Substitutions in an antibody Fv designed against a DUF5615 domain-containing protein

Target, a DUF5615 domain-containing protein from Desulfuromonadales (possibly a single domain of it): MKPASKVLTDENVSPRVVAFLRSSGFDVYDIKEQGLFGLADREVLALAQTEQRFVITHDADFGMLAINQGMPFTAIIYIRLRNLSPAAVINVINRFLQTEVDIATGMLVVIEEDRIRVRTL

Starting Fv: VH: EVKLEESGGGLVQPGGSMKLSCVASGFTSDNVTVNWVRQSPEKGLEWVAEIFLLTNNDVTYYAESVKGRFTISSDKSKRSVYLQMNNLRAEDTGIYFCSLLDDEFLYWGQGTLVTVSS VL: QAVVTQESALTTSPGETVTLTCRSSTGAIKTTDNVNWVQEKPDHLFTGLIGGTTKRFPGVPARFSGSLIGDKAALTITGAQTDDEAIYFCALDTIDPWVFGGGTKLTVL

Structure prediction before any mutation:
């Protein structure tokens, strides 16, 4: 994943994770910082597409919107962990950043404790 | 066994500065989080700052009450974490603990007393 | 910001089972949250008991257990001992910074 990628962090992503992403060189648009609480998931996904940003979320519904309803999207990074403490989330993202995976439009990336799954839609 | 040893506390005047140190050993995770937590009679336990110790870049985060005045840092070669406290106020008085999150377990040091008094 | 609430004081007797609770103002404590229970003894000696909501620290006696009960986290001491008299804090690592409860003073008579 390239530094300086444009991402959108969903309202369920900790400000501490947002700080980590910025320190790693990402251009982060955070839903919470914009005061956009309570947007429906399809509205968040549409905003990310308009902004040409990868969505980072703990919510499986974004994948469902992309797969089952065919909504246009840039890319979705779905972080699915048993423990969602900021330390655990930062740890798995940091490991993902050390991989050679290059995120492109149409990708759904699922990050778990022990594996990274990539699906091109 | 995780061991944490704090030092550097003492008496300081308002507006003064102080640097706390924490030497940490015995943790098993490759990436750990170190926190400073303070205890006072009026506020109880209060989280102050954290540093995520990553292999290539440390990430810091601060409580609003200390942002801009306190700086958390590390020296991995000395297994140490520091808290530089500037422009100290009476409400910063308390016992400062170094705490380390190794996986899901938050370990505690013995604490060091900081007294801000004229 | 989140507020974590605990009982201010509880009294028990040796051999009894006692349960301390921890409630978050932001909603139910979930299985994906990380709750720690910490024991404080004089003079400001903090000892971790439970991490990851249910997991004992190495060396912690089996009489200490952590769980979720309804919307709350709980610390249960099964067969309390006189040296369990202490202050018990819950710590919750949420989306916000670490939040600590006010502590429960447990008296064992």
């Amino acid at each position: 994943m390239k530094p300086a990628s444009k991402v959108l962090t969903d309202e369920n992503v900790s400000p501490r994770v947002v700080a980590f992403l910025r320190s790693s060189g990402f251009d982060v648009y955070d839903i919470k910082e914009q005061g956009l609480f309570g947007l429906a998931d399809r509205e968040v996904l549409a905003l990310a597409q308009t902004e040409q940003r990868f969505v980072i979320t703990h919510d499986a519904d974004f994948g469902m919107l992309a797969i089952n309803q065919g909504m246009p999207f840039t890319a979705i990074i779905y972080i699915r962990l048993r423990n969602l403490s900021p330390a655990a989330v930062i740890n798995v993202i940091n490991r993902f950043l050390q991989t050679e995976v290059d995120i492109a439009t149409g990708m759904l990336v699922v990050i778990e404790e022990d594996r990274i799954r990539v699906r091109t839609l | 066994e995780v061991k944490l040893e704090e030092s550097g506390g003492g008496l300081v005047q308002p507006g003064g500065s102080m640097k706390l140190s924490c030497v940490a050993s015995g943790f098993t995770s490759d990436n750990v989080t170190v926190n400073w937590v303070r205890q006072s009679p009026e506020k109880g336990l209060e989280w102050v700052a954290e540093i995520f110790l990553l292999t290539n870049n440390d990430v810091t985060y601060y409580a609003e009450s200390v942002k801009g005045r306190f700086t958390i840092s590390s020296d991995k070669s000395k297994r140490s974490v520091y808290l530089q406290m500037n422009n100290l106020r009476a409400e910063d008085t308390g016992i400062y603990f170094c705490s380390l999150l190794d996986d899901e377990f938050l370990y505690w040091g013995q604490g060091t007393l900081v007294t801000v008094s004229s | 910001q989140a507020v974590v609430t605990q009982e201010s004081a509880l009294t028990t007797s040796p051999g009894e089972t006692v349960t301390l609770t921890c409630r978050s103002s932001t909603g139910a404590i979930k299985t994906t949250d990380n709750v720690n229970w910490v024991q404080e003894k004089p003079d400001h000696l903090f000892t971790g008991l439970i991490g990851g909501t249910t997991k004992r620290f190495p060396g912690v006696p089996a009489r200490f257990s952590g769980s979720l009960i309804g919307d709350k986290a709980a610390l249960t001491i099964t067969g309390a001992q006189t040296d369990d008299e202490a202050i018990y804090f819950c710590a919750l690592d949420t989306i916000d910074p670490w939040v600590f409860g006010g502590g429960t003073k447990l008296t064992v008579l």

The site combines helical and loop surfaces of the target. Helices contribute Pro15, Arg16, Ala19, Phe20, Ser23, Ser24 and Lys32, along with Pro86, Ala87, Ile90, Asn91, Asn94 and Gln98. Loops contribute Glu11 to Ser14 and Leu81 to Ser85. Binder residues carry the prefix H: or L: for the heavy or light chain and are numbered sequentially along it, while target residues have no prefix.

In the starting design, CDR-H2 covers the helices and CDR-L3 lies near Asn12 to Arg16. CDR-L1 and CDR-H3 meet the loop from Arg82 to Leu84. Each mutant is compared with the parent, meaning the best design up to that point. All structures and binding outcomes here come from computation, and none has been measured.

(1) Changing H:valine 59 to threonine, in CDR-H2, makes the design rank far worse. The valine rests against the ring of Phe20, whereas the mutant cannot be placed on the target with confidence. Threonine has nearly the same shape but trades a methyl group for a hydroxyl, which suggests that this spot needs a nonpolar surface. The valine stays.

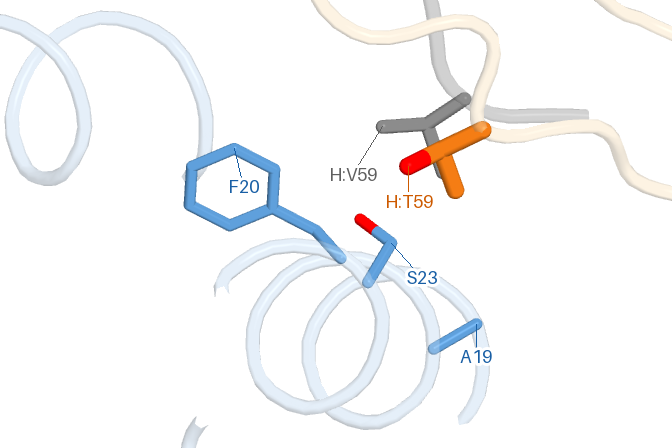
H:valine 59 to threonine near Ala19, Phe20 and Ser23, with the mutant laid onto the parent's pose, the old side chain in gray, the new one in orange and target residues in blue. Dashes in these pictures mark polar contacts in a single prediction; the text goes by what most predictions agree on, which may be fewer bonds.

(2) The substitution of L:isoleucine 95 to histidine, in CDR-L3, is predicted to be helpful. The isoleucine lies against Asn12 and Ser14 and makes a backbone hydrogen bond to Ser14; the histidine instead makes one to Arg16. Around it, L:Asp93 exchanges its salt bridge with Arg16 for a backbone hydrogen bond, and L:Asp96 loses its backbone bond to that arginine. L:Thr94 gains contact with Ser85, and H:Asn31 with Asn91. A polar ring may suit this polar loop better than a hydrocarbon does, although so much shifts that no single contact explains the gain. This mutant becomes the parent.

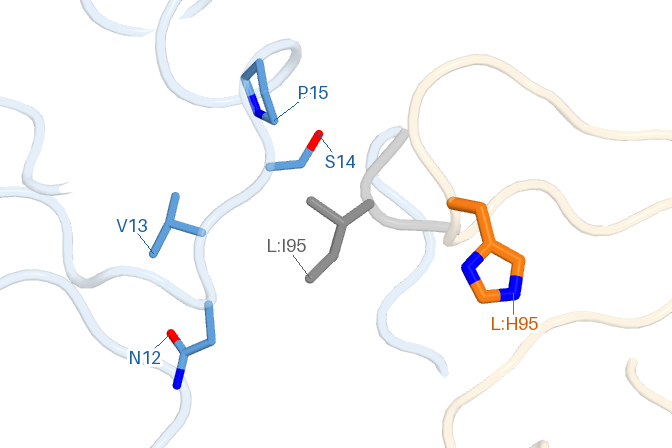
L:isoleucine 95 to histidine, shown with Asn12, Val13, Ser14 and Pro15.

(3) With H:asparagine 57 changed to isoleucine in CDR-H2, the modelled interaction gets stronger. The asparagine, which hydrogen-bonds to Ser23 in the starting design, only grazes it in the current parent, and the isoleucine settles against it. H:Asn56 gains a hydrogen bond to Asn94, H:Tyr61 meets Pro15, and the salt bridge from L:Asp93 to Arg16 returns, while H:Asn31 leaves Asn91. A branched nonpolar side chain probably fits the helix surface better than an amide that is no longer bonding. The isoleucine is carried forward along with L:His95.

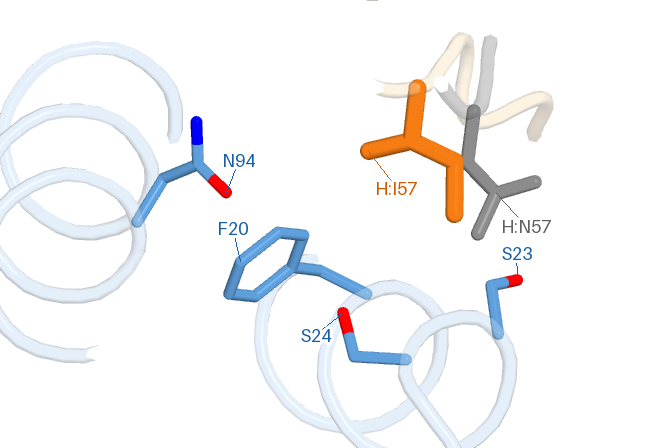
H:asparagine 57 to isoleucine, shown with Phe20, Ser23, Ser24 and Asn94.

(4) At the same position, H:isoleucine 57 to leucine ranks about the same. The leucine only brushes Ser23 and Ser24, in place of the isoleucine's firmer contact with Ser23. Since the looser fit has no clear cost, nonpolar character may matter more here than exact shape. The parent keeps its isoleucine.

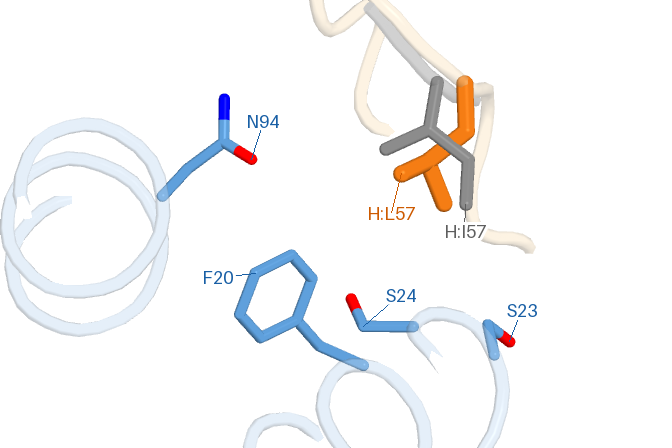
H:isoleucine 57 to leucine, shown with Phe20, Ser23, Ser24 and Asn94.

(5) The mutant with H:glutamate 50 changed to leucine, in CDR-H2, ranks lower. The glutamate lies against Arg16 and forms a salt bridge with it. Leucine preserves the contact but cannot pair with the charge, and L:Asp93 also loses touch with Ser85. The carboxylate appears to be what makes this position useful, and it is retained.

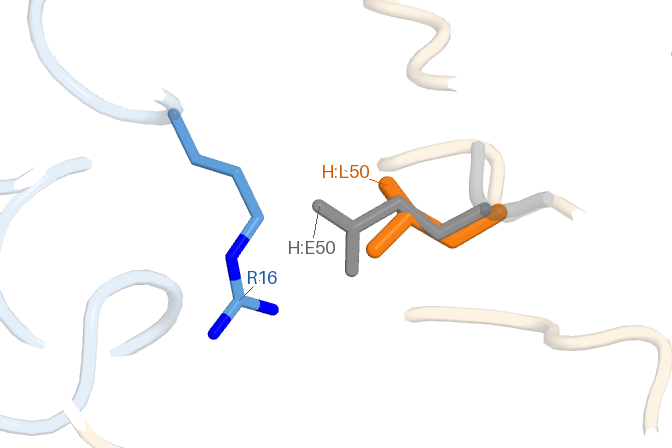
H:glutamate 50 to leucine, shown with Arg16.

(6) Changing L:aspartate 96 to glutamate, in CDR-L3, is predicted to be harmful. The aspartate sits against Pro15, while the glutamate gives up that contact and makes only a glancing one with Arg16. Both are acidic, so the likely cause is the extra methylene group, which may spoil a close fit without delivering a salt bridge. The parent is unchanged.

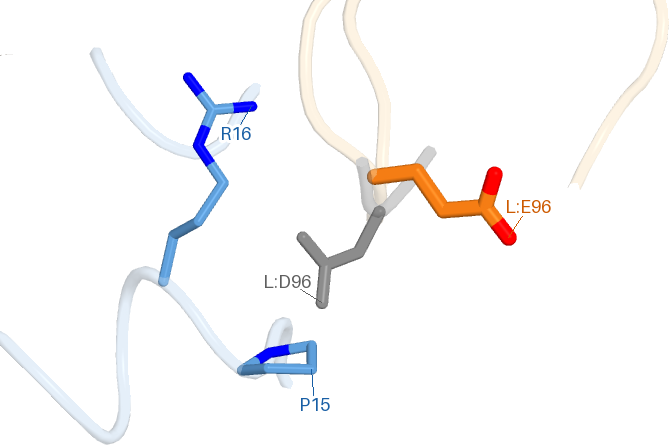
L:aspartate 96 to glutamate, shown with Pro15 and Arg16.

(7) The substitution of H:phenylalanine 52 to tyrosine, in CDR-H2, is predicted to be harmless, though it brings no gain. The phenylalanine covers Pro86, Ala87 and Ile90. Tyrosine keeps Ala87 and Ile90, loses Pro86 and adds a hydrogen bond to Arg16. The shared aromatic ring seems to do the main work, with the new bond perhaps offsetting the lost contact. Phenylalanine remains in the parent.

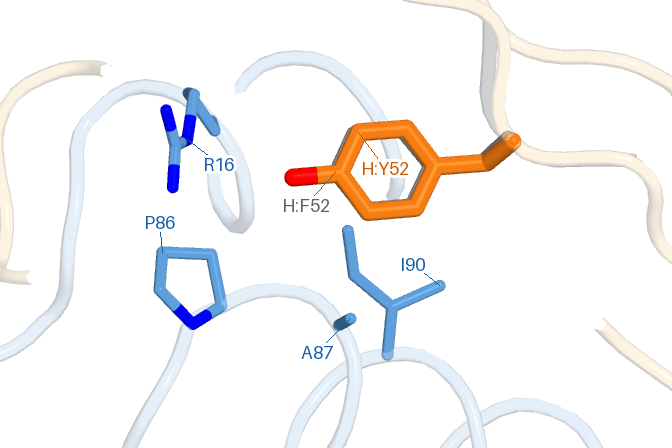
H:phenylalanine 52 to tyrosine, shown with Arg16, Pro86, Ala87 and Ile90.

(8) When H:leucine 54 is changed to valine, also in CDR-H2, the modelled interaction gets weaker. The leucine touches both Phe20 and Ile90, spanning a hydrophobic patch formed by separate helices. Valine reaches neither and only skims Asn94, and H:Asn56 loses its hydrogen bond to that residue. New contacts from H:Thr55 to Phe20 and from H:Asn31 to Asn91 do not make up the difference. Valine is nonpolar but apparently too short, and it is not adopted.

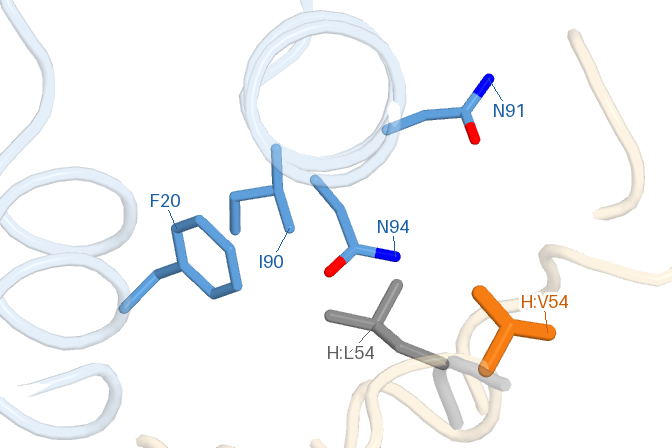
H:leucine 54 to valine, shown with Phe20, Ile90, Asn91 and Asn94.

(9) Changing H:leucine 54 to proline ranks worse than the parent. Like valine, proline leaves Phe20 and Ile90 for a faint contact with Asn94. The hydrogen bond from H:Asn56 to Asn94 and the salt bridge from L:Asp93 to Arg16 both disappear, although H:Asn31 and H:Phe52 now touch Asn91. Proline may constrain the loop, but insufficient reach is the simpler explanation because it covers valine too. The leucine stays.

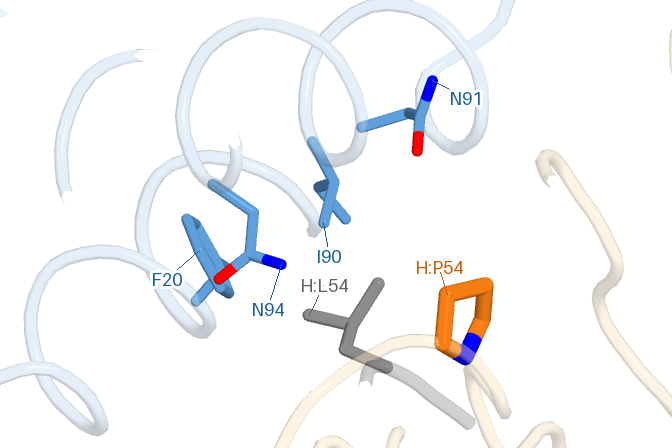
H:leucine 54 to proline, shown with Phe20, Ile90, Asn91 and Asn94.

(10) In CDR-L1, L:threonine 31 to serine leaves the ranking essentially where it was. Either residue makes only marginal contact with Arg82. The threonine's methyl group therefore seems to contribute little at this edge of the interface, and the parent stands.

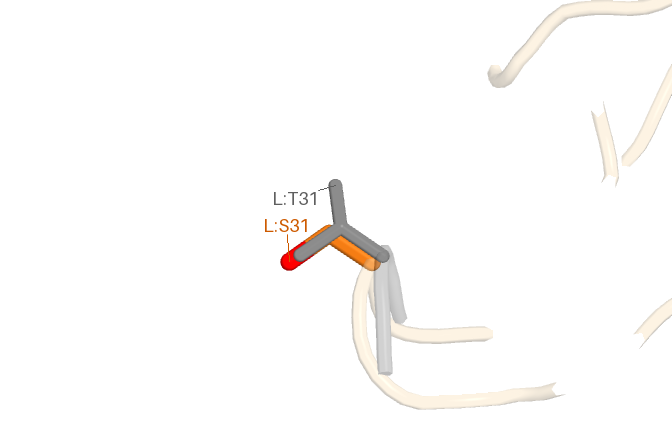
L:threonine 31 to serine, with no target residue close enough to be drawn.

(11) The mutant with L:proline 97 changed to glutamate, in CDR-L3, ranks higher. The proline has no consistent contact with the target, and the glutamate just reaches Arg16 without forming a salt bridge. So light a contact does not by itself explain the improvement. Extra negative charge near the arginine may help, as may freeing the loop from the proline's constraint. This mutant becomes the parent, carrying L:His95, H:Ile57 and L:Glu97.

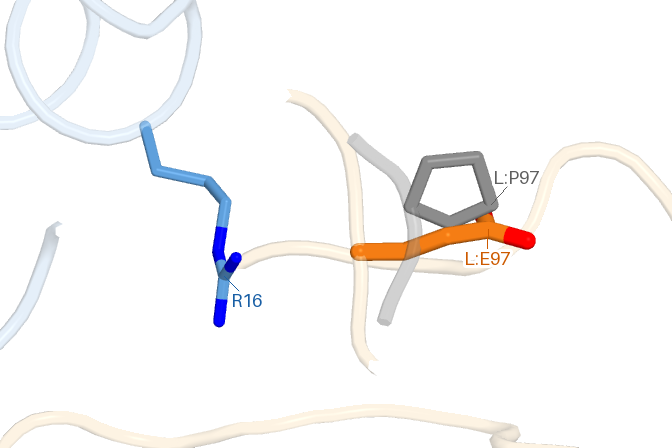
L:proline 97 to glutamate, shown with Arg16.

(12) With H:leucine 54 changed to glutamate, the modelled interaction gets much weaker. The contacts with Phe20 and Ile90 again give way to a slight one with Asn94. H:Asn56 loses its bond to Asn94 and H:Val59 parts from Ala19, while H:Asn31 gains contact with Asn91 and H:Glu104 a hydrogen bond to Asn83. Every replacement tried here vacates the hydrophobic patch, and glutamate probably fares worst because it also brings a charge to it. The substitution is discarded.

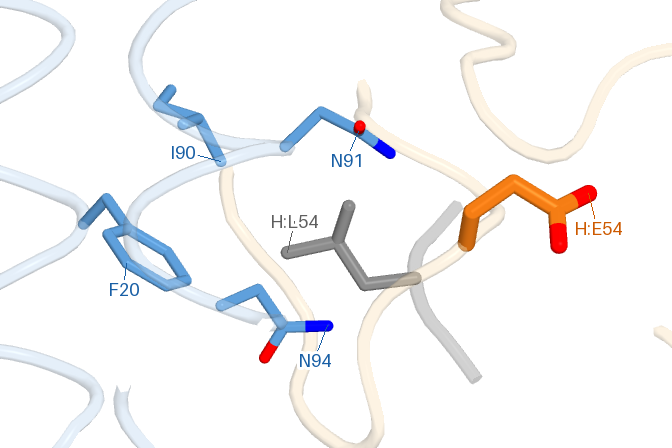
H:leucine 54 to glutamate, shown with Phe20, Ile90, Asn91 and Asn94.

(13) The substitution of L:aspartate 33 to histidine, in CDR-L1, is predicted to be neutral. Neither residue has a lasting contact with the target. Elsewhere, L:His95 gains Leu84 and Pro86, and L:Asp96 gains Pro15. Against this, H:Glu104 leaves Asn83, L:Thr32 leaves Arg82, and L:Thr94 loses its backbone bond to Arg16. These shifts may roughly cancel, and the parent keeps the aspartate.

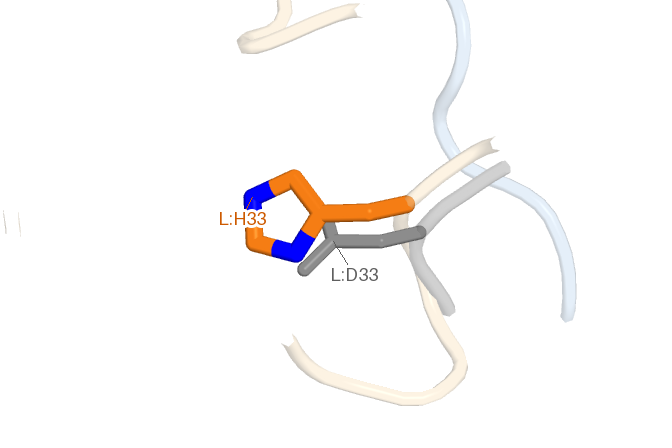
L:aspartate 33 to histidine, with no target residue close enough to be drawn.

(14) Changing L:phenylalanine 57 to leucine, in CDR-L2, makes no clear difference to the ranking. This position does not engage the target with either side chain, which is probably why the ring can be spared. H:Glu104 gains a hydrogen bond to Asn83 and L:Thr32 loses contact with Arg82. The substitution is not carried forward.

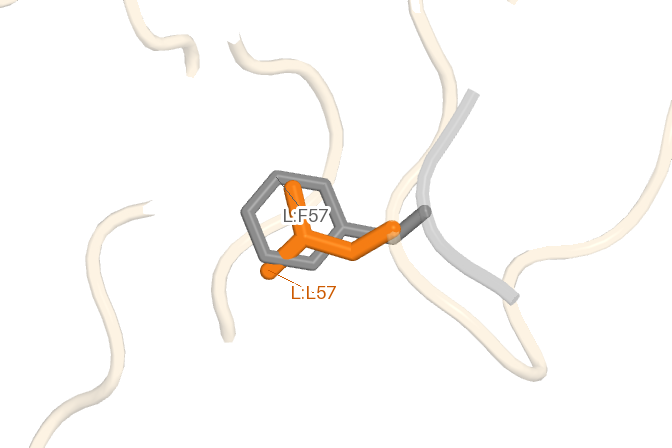
L:phenylalanine 57 to leucine, with no target residue close enough to be drawn.

(15) The mutant with L:aspartate 93 changed to threonine, in CDR-L3, ranks far lower. The aspartate forms a salt bridge with Arg16, and without it no reliable pose emerges. Loss of the charge pair is the natural explanation. However, mutant 2 improves with the aspartate present but the bridge absent, so this residue may also shape the loop or supply useful negative charge at a distance. The aspartate is retained.

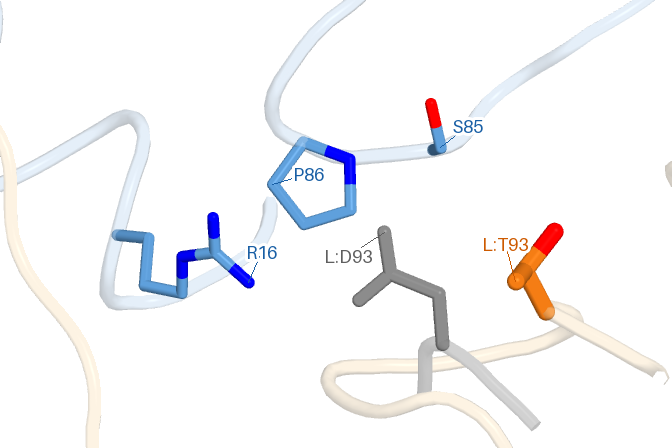
L:aspartate 93 to threonine, shown with Arg16, Ser85 and Pro86.

(16) In CDR-L1, L:threonine 32 to aspartate is predicted to be harmful. The threonine lies against Arg82 and Leu84, and its backbone hydrogen-bonds to that of Leu84. The aspartate holds no stable contact, even with the positively charged Arg82. H:Glu104 also leaves Asn83, L:Thr94 loses its backbone bond to Arg16, and L:His95 leaves Ser14. L:His95 gains contact with Pro86 and a backbone bond to Arg16, and L:Asp96 meets Pro15, but these do not compensate. A carboxylate probably sits poorly beside Leu84, letting the loops separate. The parent keeps the threonine.

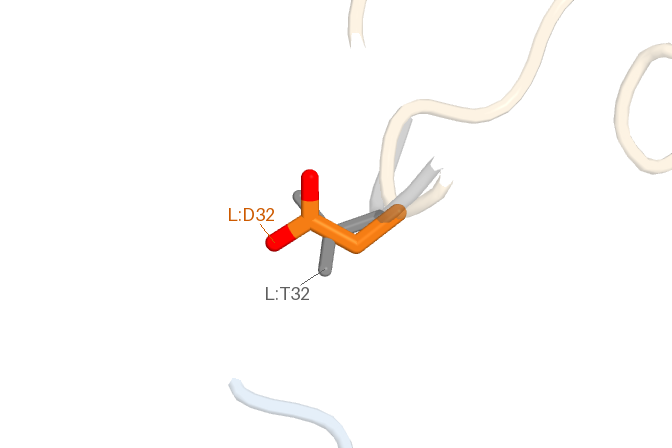
L:threonine 32 to aspartate, with the parent laid onto the mutant's pose and no target residue close enough to be drawn.

(17) Changing H:phenylalanine 52 to leucine ranks far worse. In this parent the phenylalanine covers Ala87 and Ile90, whereas leucine reaches only Ile90, and a new hydrogen bond from H:Glu104 to Asn83 does not rescue it. Given that tyrosine is tolerated, the position appears to need the breadth of an aromatic ring, with hydrophobicity alone falling short. The parent is unchanged.

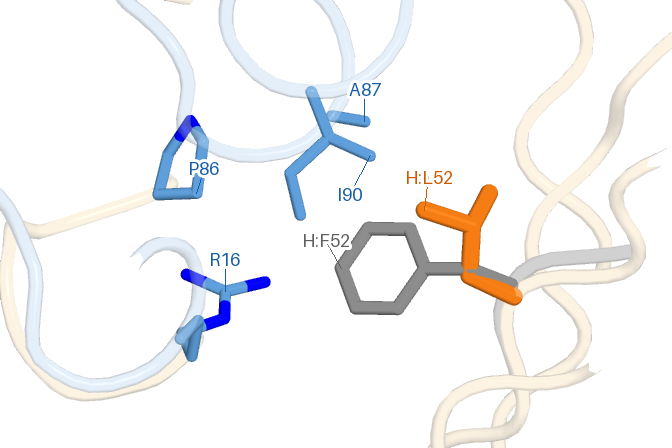
H:phenylalanine 52 to leucine, shown with Arg16, Pro86, Ala87 and Ile90.

The best design overall is mutant 11, which combines L:isoleucine 95 to histidine, H:asparagine 57 to isoleucine and L:proline 97 to glutamate. It ranks far better than the starting design, and its interface is predicted with confidence.

Final Fv: VH: EVKLEESGGGLVQPGGSMKLSCVASGFTSDNVTVNWVRQSPEKGLEWVAEIFLLTNIDVTYYAESVKGRFTISSDKSKRSVYLQMNNLRAEDTGIYFCSLLDDEFLYWGQGTLVTVSS VL: QAVVTQESALTTSPGETVTLTCRSSTGAIKTTDNVNWVQEKPDHLFTGLIGGTTKRFPGVPARFSGSLIGDKAALTITGAQTDDEAIYFCALDTHDEWVFGGGTKLTVL

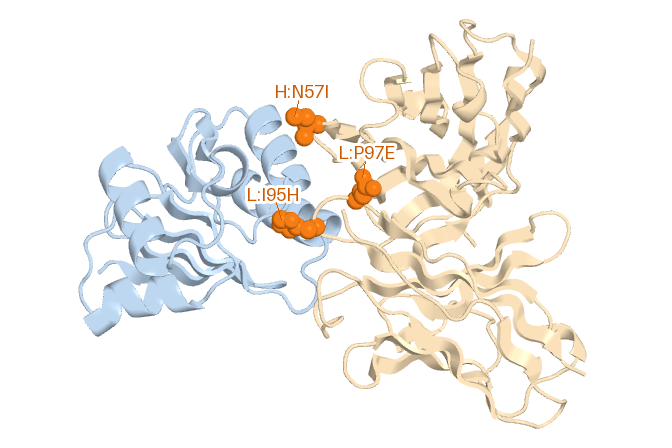
The whole final complex, with the target in pale blue, the binder in pale orange and the side chains that differ from the start as orange spheres.

The predictions favor a binder that surrounds Arg16 with acidic side chains and covers the neighboring helices with nonpolar ones. H:Glu50 and L:Asp93 form the salt bridges to Arg16, supported by a backbone hydrogen bond from L:Thr94. Nearby, glutamate is preferred to proline at L:97, and aspartate to glutamate at L:96. On the helices, the favored residues are an aromatic at H:52 over Ala87 and Ile90, leucine at H:54 across Phe20 and Ile90, and valine at H:59 against Ala19 and Phe20. Isoleucine or leucine serves at H:57, beside Ser23.

At the target's loops, the predictions favor histidine at L:95, which in the final model hydrogen-bonds to the backbone of Asn12, Val13 and Ser14 and also touches Pro15 and Lys32. They favor threonine at L:32, which keeps its backbone paired with Leu84. L:31, L:33 and L:57 make little or no contact and tolerate the substitutions tried. The changes to avoid are neutralizing either salt-bridge partner of Arg16, removing the ring at H:52, shortening H:54, putting polar or charged groups against the Phe20 and Ile90 patch, and placing an acid at L:32.